The starting design is a 90-residue helical minibinder set against an alpha/beta hydrolase fold protein from Catenulispora. It meets the target mainly through its third and fourth helices and the tail that follows them. All structures and outcomes here are computed predictions, and none has been tested in an experiment.

Target sequence: MPFTMSNGVRLAYDEAGTAGAGPAVVMTHGGLADRRMWDHQFHALAEHCRVVRYDMRGLGESEDSRGAFARCDDLLGLLDALDIERAILVGNSIGGAHSIEAALSAPERVSGLALICSGLTEYDWPAEMTTEVGHLIGDRVPPERLARYWDRSAESIDPADVAVLAEVNVSYMVAGPKRSLQDLDPAVRELALEMCRNNFMRDWSVPQYQERFLQPPIIDRLRDIAVPTLIVNGVHDPSAIQEIADLMAVRIPRVTRVDLEAGHLPPMEAPEETTRVLLEFIAALL

Starting binder sequence: MPEFERLFAGMSEEEKKKYFKTFEEILDKNADNPEDFDPSEYSRDALQALFALALDQFEDSDDSDDDDPERRRRLRRLMWILFSYLFNRY

The two are predicted to dock like this:
Amino acid sequence: MPFTMSNGVRLAYDEAGTAGAGPAVVMTHGGLADRRMWDHQFHALAEHCRVVRYDMRGLGESEDSRGAFARCDDLLGLLDALDIERAILVGNSIGGAHSIEAALSAPERVSGLALICSGLTEYDWPAEMTTEVGHLIGDRVPPERLARYWDRSAESIDPADVAVLAEVNVSYMVAGPKRSLQDLDPAVRELALEMCRNNFMRDWSVPQYQERFLQPPIIDRLRDIAVPTLIVNGVHDPSAIQEIADLMAVRIPRVTRVDLEAGHLPPMEAPEETTRVLLEFIAALL
Amino acid sequence: MPEFERLFAGMSEEEKKKYFKTFEEILDKNADNPEDFDPSEYSRDALQALFALALDQFEDSDDSDDDDPERRRRLRRLMWILFSYLFNRY
């Protein structure tokens, strides 16, 4: 399993394809997932270009988070460590937001963006979404116990609590508010739950850290994105996420939007269609 | 709570009073109308302080001699809203 040092942290990554066949493609997973969400796209894209996927710090097989850092710096440092002068960045959820940060802070390093069910750093989530998530958790994990995980004062982390949080997040985001976990293909459901449990357990098992984000907030700078941008929206994603896709489609100057029959993780739920859309976008940039 | 202690350790008594006043207003508005509280109207530091206050008061009210069960429900609901807003992974 290859590792590389980026911005002082050891990142786990996979690389395939050949340099010089076309632009390099670098894929950043979302907060519910790890680099395995890209399995279908990684192998298919490798037939056409140099492709990289990696685990963000503190997640998957990458080194733990500590101190103060910006995940955008990790992404740019990864490009340096792998000798990638310019890349097409593919990002899911918060990984989309970090891809936008890279395109704004180092535009010479980015030749295109593919934003899949993308979030925005420091986004003001609507009250309806936060109320629904809290309601779905209910009394199964009391908020005072979650607070102790968050501030790292709990003596131990109960895996049953982690399982509830993963269930709620995968149900609400991946299945979506109008579907259930059982509507997901079993392989998709099982992997999404595993990744989400791992991410909560991993994050709460390390001392608190301070994540930094590009300033001013990227929501105020969407019009400054100069590169061709693909937006992939999941029609089953919560309305708050789909509203971010709407906002980006209005504000980003060079944008194409595709809506897929999926929730928050189209690469896993609709792998063939997601891969086709990415290949078409990447081919247009050659 | 290290984040709570850090935030309040740097505040004047007037700043603390403002946060307590704001907290009570939010708790009253959030009683039966969660739509009346919009976390986006506050800075993240303010929301973290409000979360810490809600937790502190909830733990103080955890005694068996409960004299306001409605307040405990309001505190728990507020903590859920703030937790979901501040700590999501999207």

The binder's helix 3 lays F51, L55 and F58 along the target's E144 and A147, while binder residue E59 forms a salt bridge with the target's R148. Helix 4 runs from the target's P143 toward T130, and the tail reaches the target's W125, M173 and D203. Each trial swaps binder residues in the best design so far and is compared with it.

Trial 1 swaps R to L at position 77, and the predicted effect is neutral. The arginine, in helix 4, has no lasting contact with the target, and the leucine only grazes the target's H135. The binder's F83 also gains contact with the target's W150, to no evident benefit. The starting design stays.

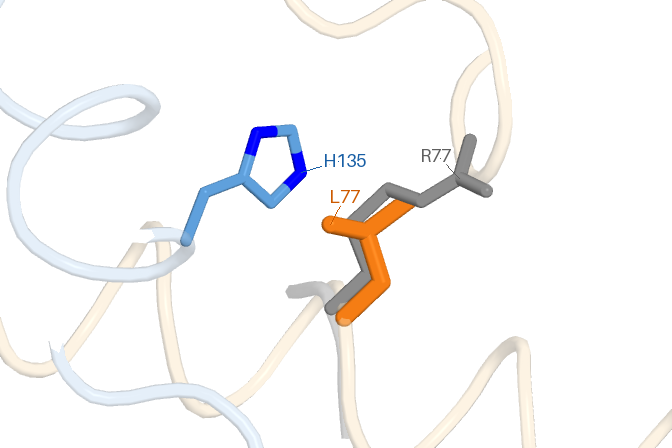
R to L at binder position 77 beside the target's H135, with the old side chain gray, the new one orange and target residues blue. Each close-up shows one of several predicted models, with close polar atoms joined by dashes; the text follows the consensus of the predictions, so the two can differ.

Trial 2 swaps P to K at position 2 and F to A at position 58. The predicted effect is negative, and the binder can no longer be placed reliably. P2, in helix 1, only brushes the target's D151, whereas F58 rests against the target's E144. Losing that broad ring is a plausible cause, but the swaps are not tested apart. Neither is kept.

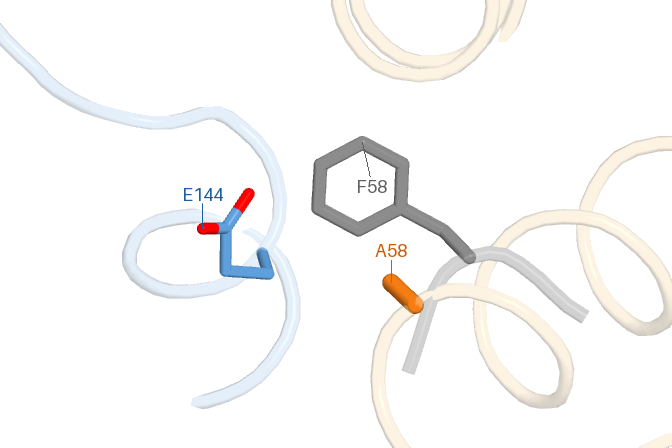
F to A at binder position 58, with the target's E144.

Trial 3 swaps F to Y at position 87, with a positive predicted effect. In the tail, the phenylalanine lies against the target's W150. Tyrosine keeps that contact, reaches the target's F200 and W204, and hydrogen bonds to its D203. A ring tipped with a hydroxyl seems well suited to an aromatic patch with an acid beside it. Elsewhere, the binder's E3 replaces M1 against the target's D151, and binder residues F51 and M79 gain the target's W150 and E144, respectively. Y87 is carried forward.

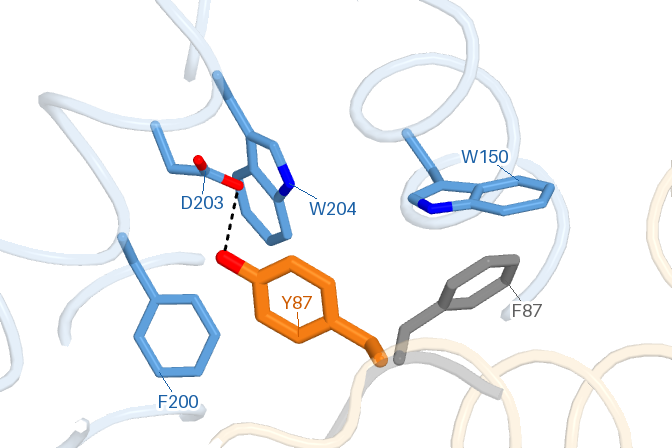
F to Y at binder position 87, among the target's W150, F200, D203 and W204.

Trial 4 swaps S to A at position 40 and L to Y at position 86. Here the predicted effect is strongly negative, leaving no dependable bound arrangement. S40 sits in a loop against the target's D124, and L86, in helix 4, touches the target's W150. Alanine drops a hydroxyl and tyrosine adds bulk, so either could disturb the fit. Both are discarded.

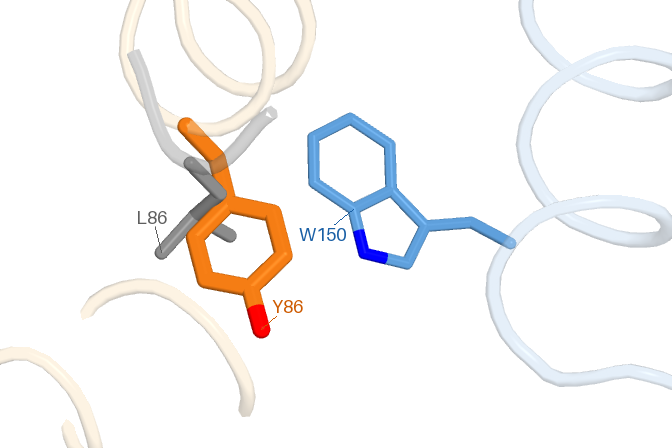
L to Y at binder position 86, next to the target's W150.

Trial 5 swaps S to I at position 40 alone, and the predicted effect is strongly negative. The serine's contact with the target's D124 gives way to an uncertain placement of the whole binder. Both replacements tried here are nonpolar, which suggests that a small polar residue suits this loop beside an acid, though only isoleucine is tested by itself. S40 stays.

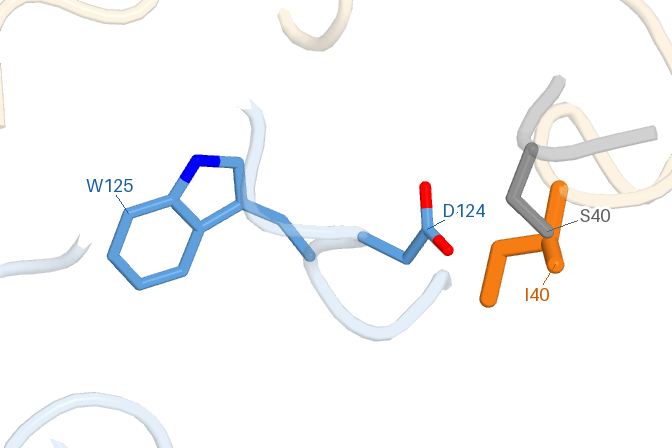
S to I at binder position 40, near the target's D124 and W125.

Trial 6 swaps P to I at position 34, for a neutral predicted effect. The loop proline touches the target's A127, while the isoleucine finds no consistent partner. The binder's Q48 also loses contact with the target's W150. These contacts appear dispensable, but nothing is gained and the swap is dropped.

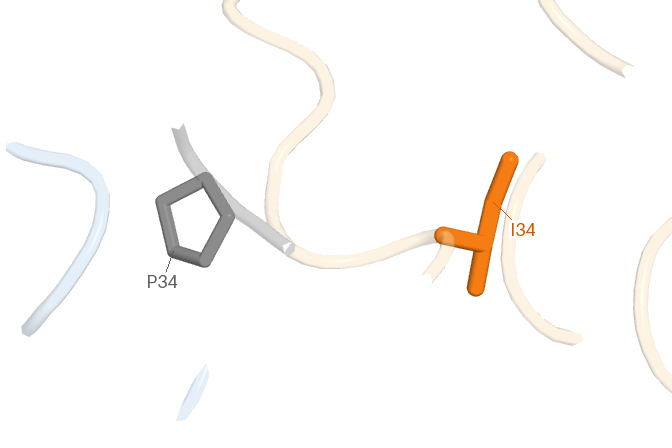
P to I at binder position 34, with the old binder laid onto the new pose and no target residue near enough to draw.

Trial 7 swaps E to R at position 59. Its predicted effect is negative, and the binding position becomes uncertain. The glutamate in helix 3 pairs with the target's R148, so the swap probably turns an attraction into a repulsion between like charges. E59 is retained.

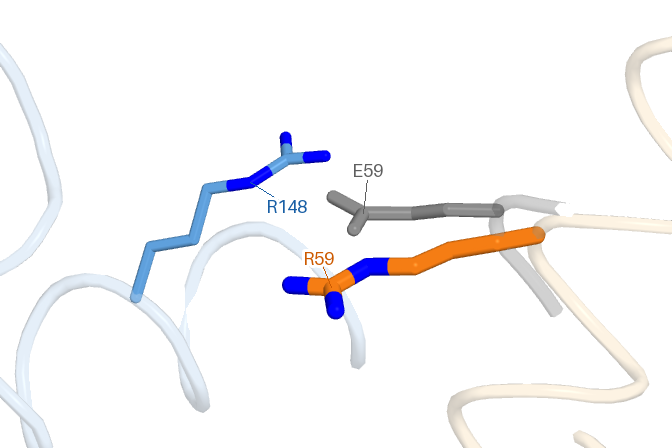
E to R at binder position 59, with the target's R148.

Trial 8 swaps R to N at position 76, and the predicted effect is negative by a wide margin. From helix 4, the arginine lies against the target's P143 and forms a salt bridge with its E144. Asparagine is short and uncharged, so it can likely do neither job well, and no reliable complex emerges. The swap is rejected.

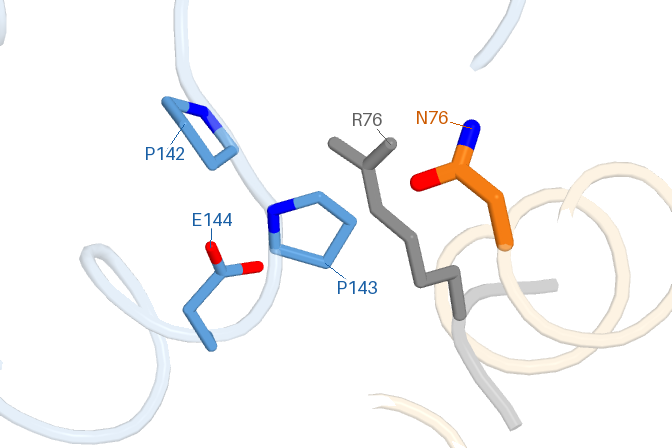
R to N at binder position 76, by the target's P142, P143 and E144.

Trial 9 swaps R to A at position 89, with a large negative predicted effect. This tail arginine makes a salt bridge with the target's D203, and with alanine the binder has no trustworthy placement. The lost bridge may matter in this design, but one substitution cannot separate the role of charge from that of shape or backbone preference. The best design so far is unchanged.

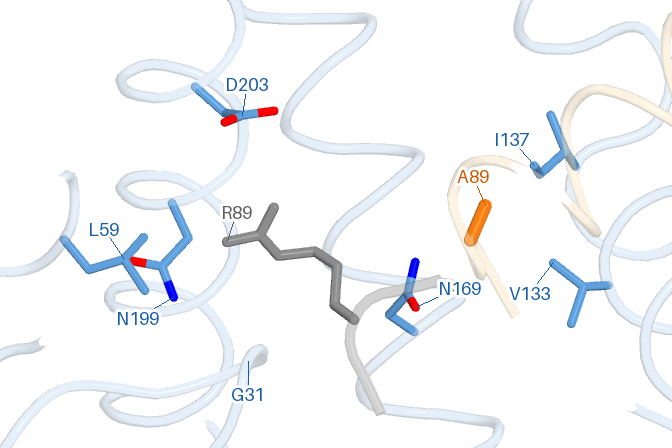
R to A at binder position 89, the variant laid onto the earlier design's pose, with target residues including G31, N199 and D203.

Trial 10 swaps R to K at position 76. The predicted effect is negative, though less so than with asparagine, and the complex is again uncertain. Lysine keeps the charge but lacks arginine's reach and flat guanidinium group. Together the two variants suggest that charge helps, while arginine's shape also matters against the target's P143 and E144. R76 stays.

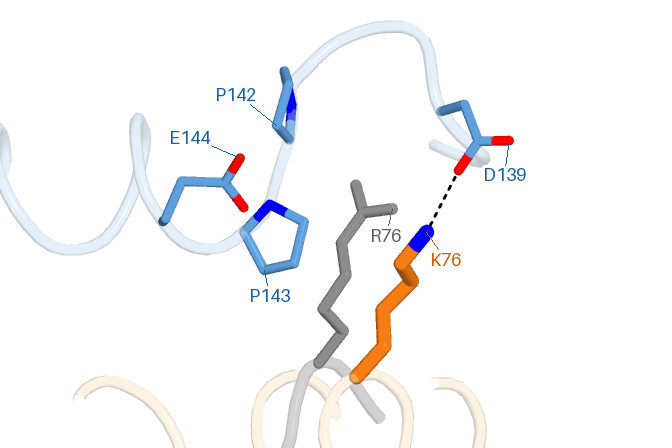
R to K at binder position 76, with the target's D139, P142, P143 and E144.

Trial 11 swaps F to K at position 51, and the predicted effect is sharply negative. The phenylalanine in helix 3 nestles against the target's A147 and W150. Lysine would put a charge on this nonpolar surface and remove the ring that covers it, which may be why the binder finds no settled position. F51 is kept.

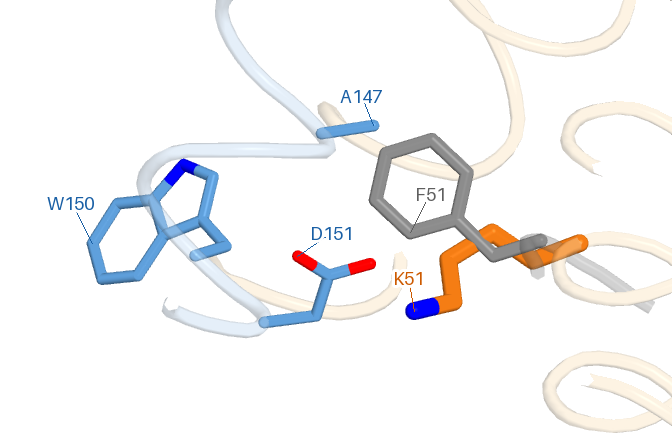
F to K at binder position 51, facing the target's A147, W150 and D151.

Trial 12 swaps E to D at position 35 and W to H at position 80. Together they have a positive predicted effect. In its loop, E35 has no regular partner, and D35 just skims the target's T131. In helix 4, W80 spreads over the target's G134, I137, G138, P143 and L146. The smaller histidine keeps I137, G138 and P143 and adds a hydrogen bond to the G138 backbone. A compact polar ring may suit the backbone exposed by the target's glycines, though neither swap is isolated. The binder's R89 also gains the target's N199, and its Y90 makes a backbone hydrogen bond with the target's S93. Both swaps are carried forward.

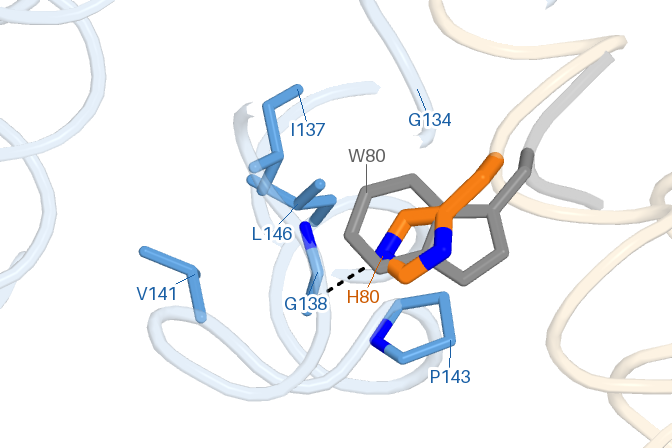
W to H at binder position 80, amid the target's G134, I137, G138, V141, P143 and L146.

Trial 13 swaps R to L at position 77 in this updated design, and the predicted effect is neutral. As before, the arginine holds no contact and the leucine only brushes the target's H135. The position seems peripheral, and R77 remains.

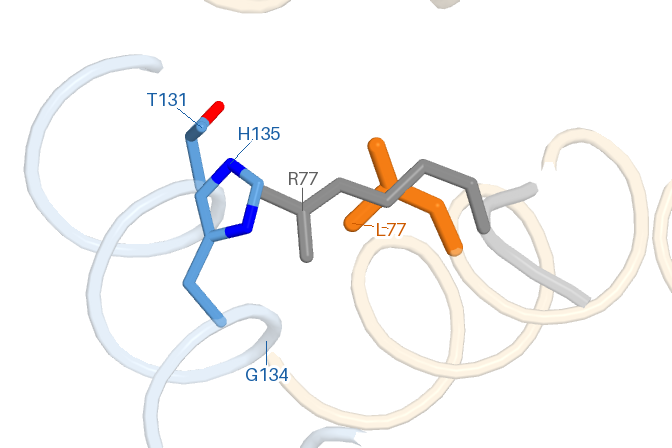
R to L at binder position 77, near the target's T131, G134 and H135.

Trial 14 swaps E to S at position 3 and M to I at position 79. The predicted effect is heavily negative, with no credible docking. E3, in helix 1, touches the target's D151, and M79, in helix 4, lies over the target's P143 and E144. A branched isoleucine may fit less well than a flexible methionine, but the blame cannot be assigned to either swap. Neither is adopted.

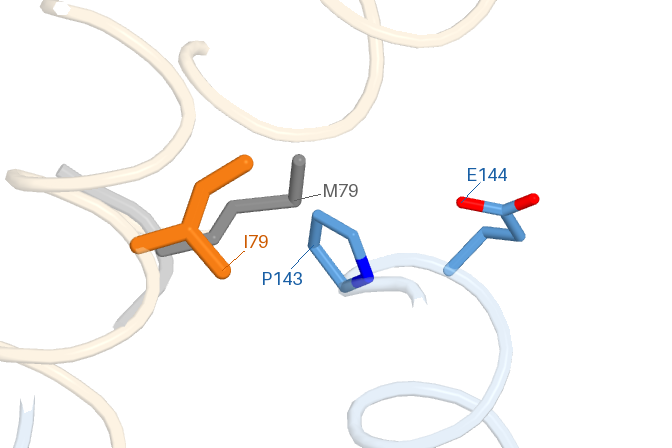
M to I at binder position 79, against the target's P143 and E144.

Trial 15 swaps M to G at position 1, and the predicted effect is positive. The terminal methionine has no stable contact by now, and glycine only just reaches the target's D151. The binder's E3 gains the target's W150, and its H80 hydrogen bonds to the backbone of the target's G134. Meanwhile binder residues M79 and Y87 lose the target's P143 and W150, respectively, and the binder's N88 loses a hydrogen bond to the target's W125. These mixed shifts do not clearly explain the gain. G1 is carried forward.

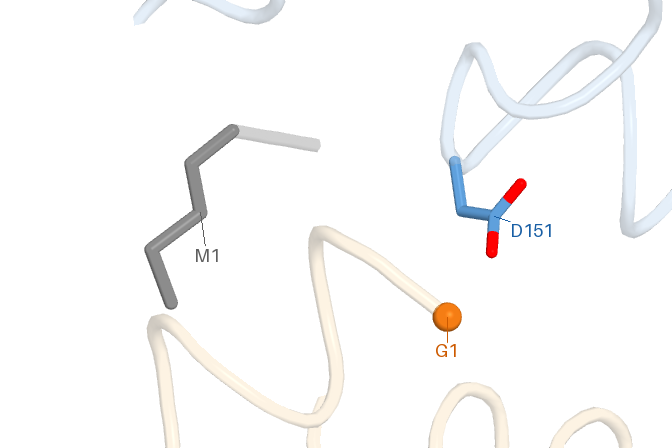
M to G at binder position 1, with the old binder laid onto the new pose and the target's D151 drawn.

Trial 16 swaps E to T at position 3, to positive predicted effect. The glutamate touches the target's W150, D151 and Q208. Threonine stays against W150, hydrogen bonds to D151 and Q208, and adds a backbone hydrogen bond with D151. Trading an acid beside an acid for a short hydrogen bond donor probably helps helix 1 settle. The binder's P2 also meets the target's D151, and its R6 hydrogen bonds to the target's Q208. T3 is kept.

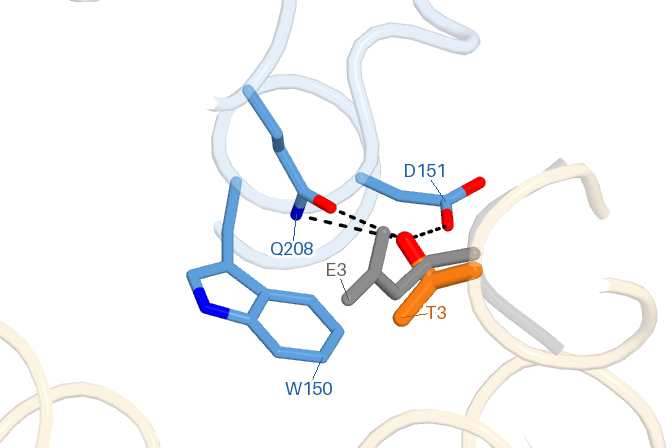
E to T at binder position 3, with the target's W150, D151 and Q208.

Trial 17 swaps P to R at position 69, S to T at position 84 and R to P at position 89. The combined predicted effect is positive. Position 69, in helix 4, has no persistent target contact either way. Further along that helix, threonine keeps the serine's contact with the target's T130 and adds V133, plausibly through its extra methyl group. R89 by now touches the target's G31, N199 and F200 and hydrogen bonds to the G31 backbone, with no salt bridge to D203. Proline instead rests on the target's G31 and L32, and the binder's Y90 loses a backbone hydrogen bond with the target's I94. Arginine is therefore not essential here, and proline may stiffen the tail as alanine could not. No swap can be credited alone, and all three are kept.

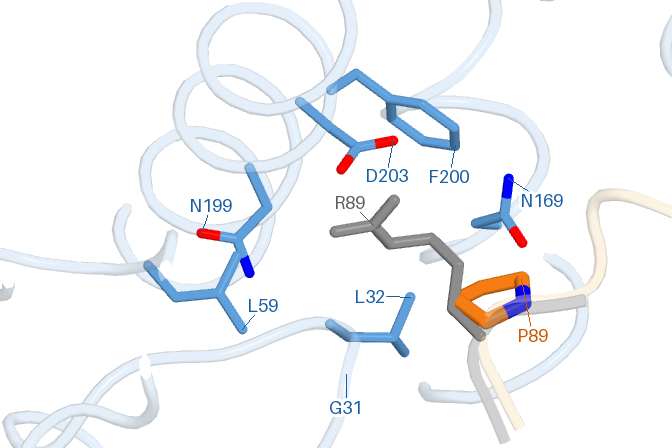
R to P at binder position 89, with target residues including G31, L32, N199 and F200.

This design is the best overall. It is predicted to be far better than the start, with a confidently modelled interface, and carries G1, T3, D35, R69, H80, T84, Y87 and P89.

Final binder sequence: GPTFERLFAGMSEEEKKKYFKTFEEILDKNADNPDDFDPSEYSRDALQALFALALDQFEDSDDSDDDDRERRRRLRRLMHILFTYLYNPY

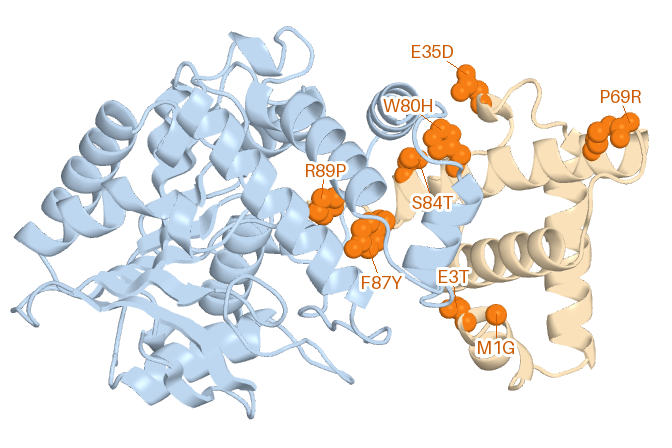
The whole final complex, with the target pale blue, the binder pale orange and the side chains that differ from the start as orange spheres.

The predictions favor a binder that covers the target's aromatic surface and meets the polar groups around it. That means phenylalanine at binder position 51 against the target's A147 and W150, and tyrosine at 87 against the target's F200 and W204, hydrogen bonding to D203 and W204. The binder's F83 and Y90 add nonpolar contact, though neither is varied. An acid at binder position 59 should face the target's R148, and arginine at 76 its E144. Threonine at binder position 3 suits the target's D151 and Q208, glycine is preferred at 1, and serine at 40 is best left in place. The case for the binder's H80, T84 and P89, and for keeping F58, M79 and L86, rests only on combined swaps.

The predictions disfavor lysine at binder position 51, charge reversal at 59, shorter side chains at 76, isoleucine at 40 and alanine at 89. Nonpolar swaps at the peripheral positions 34 and 77 offer no predicted gain.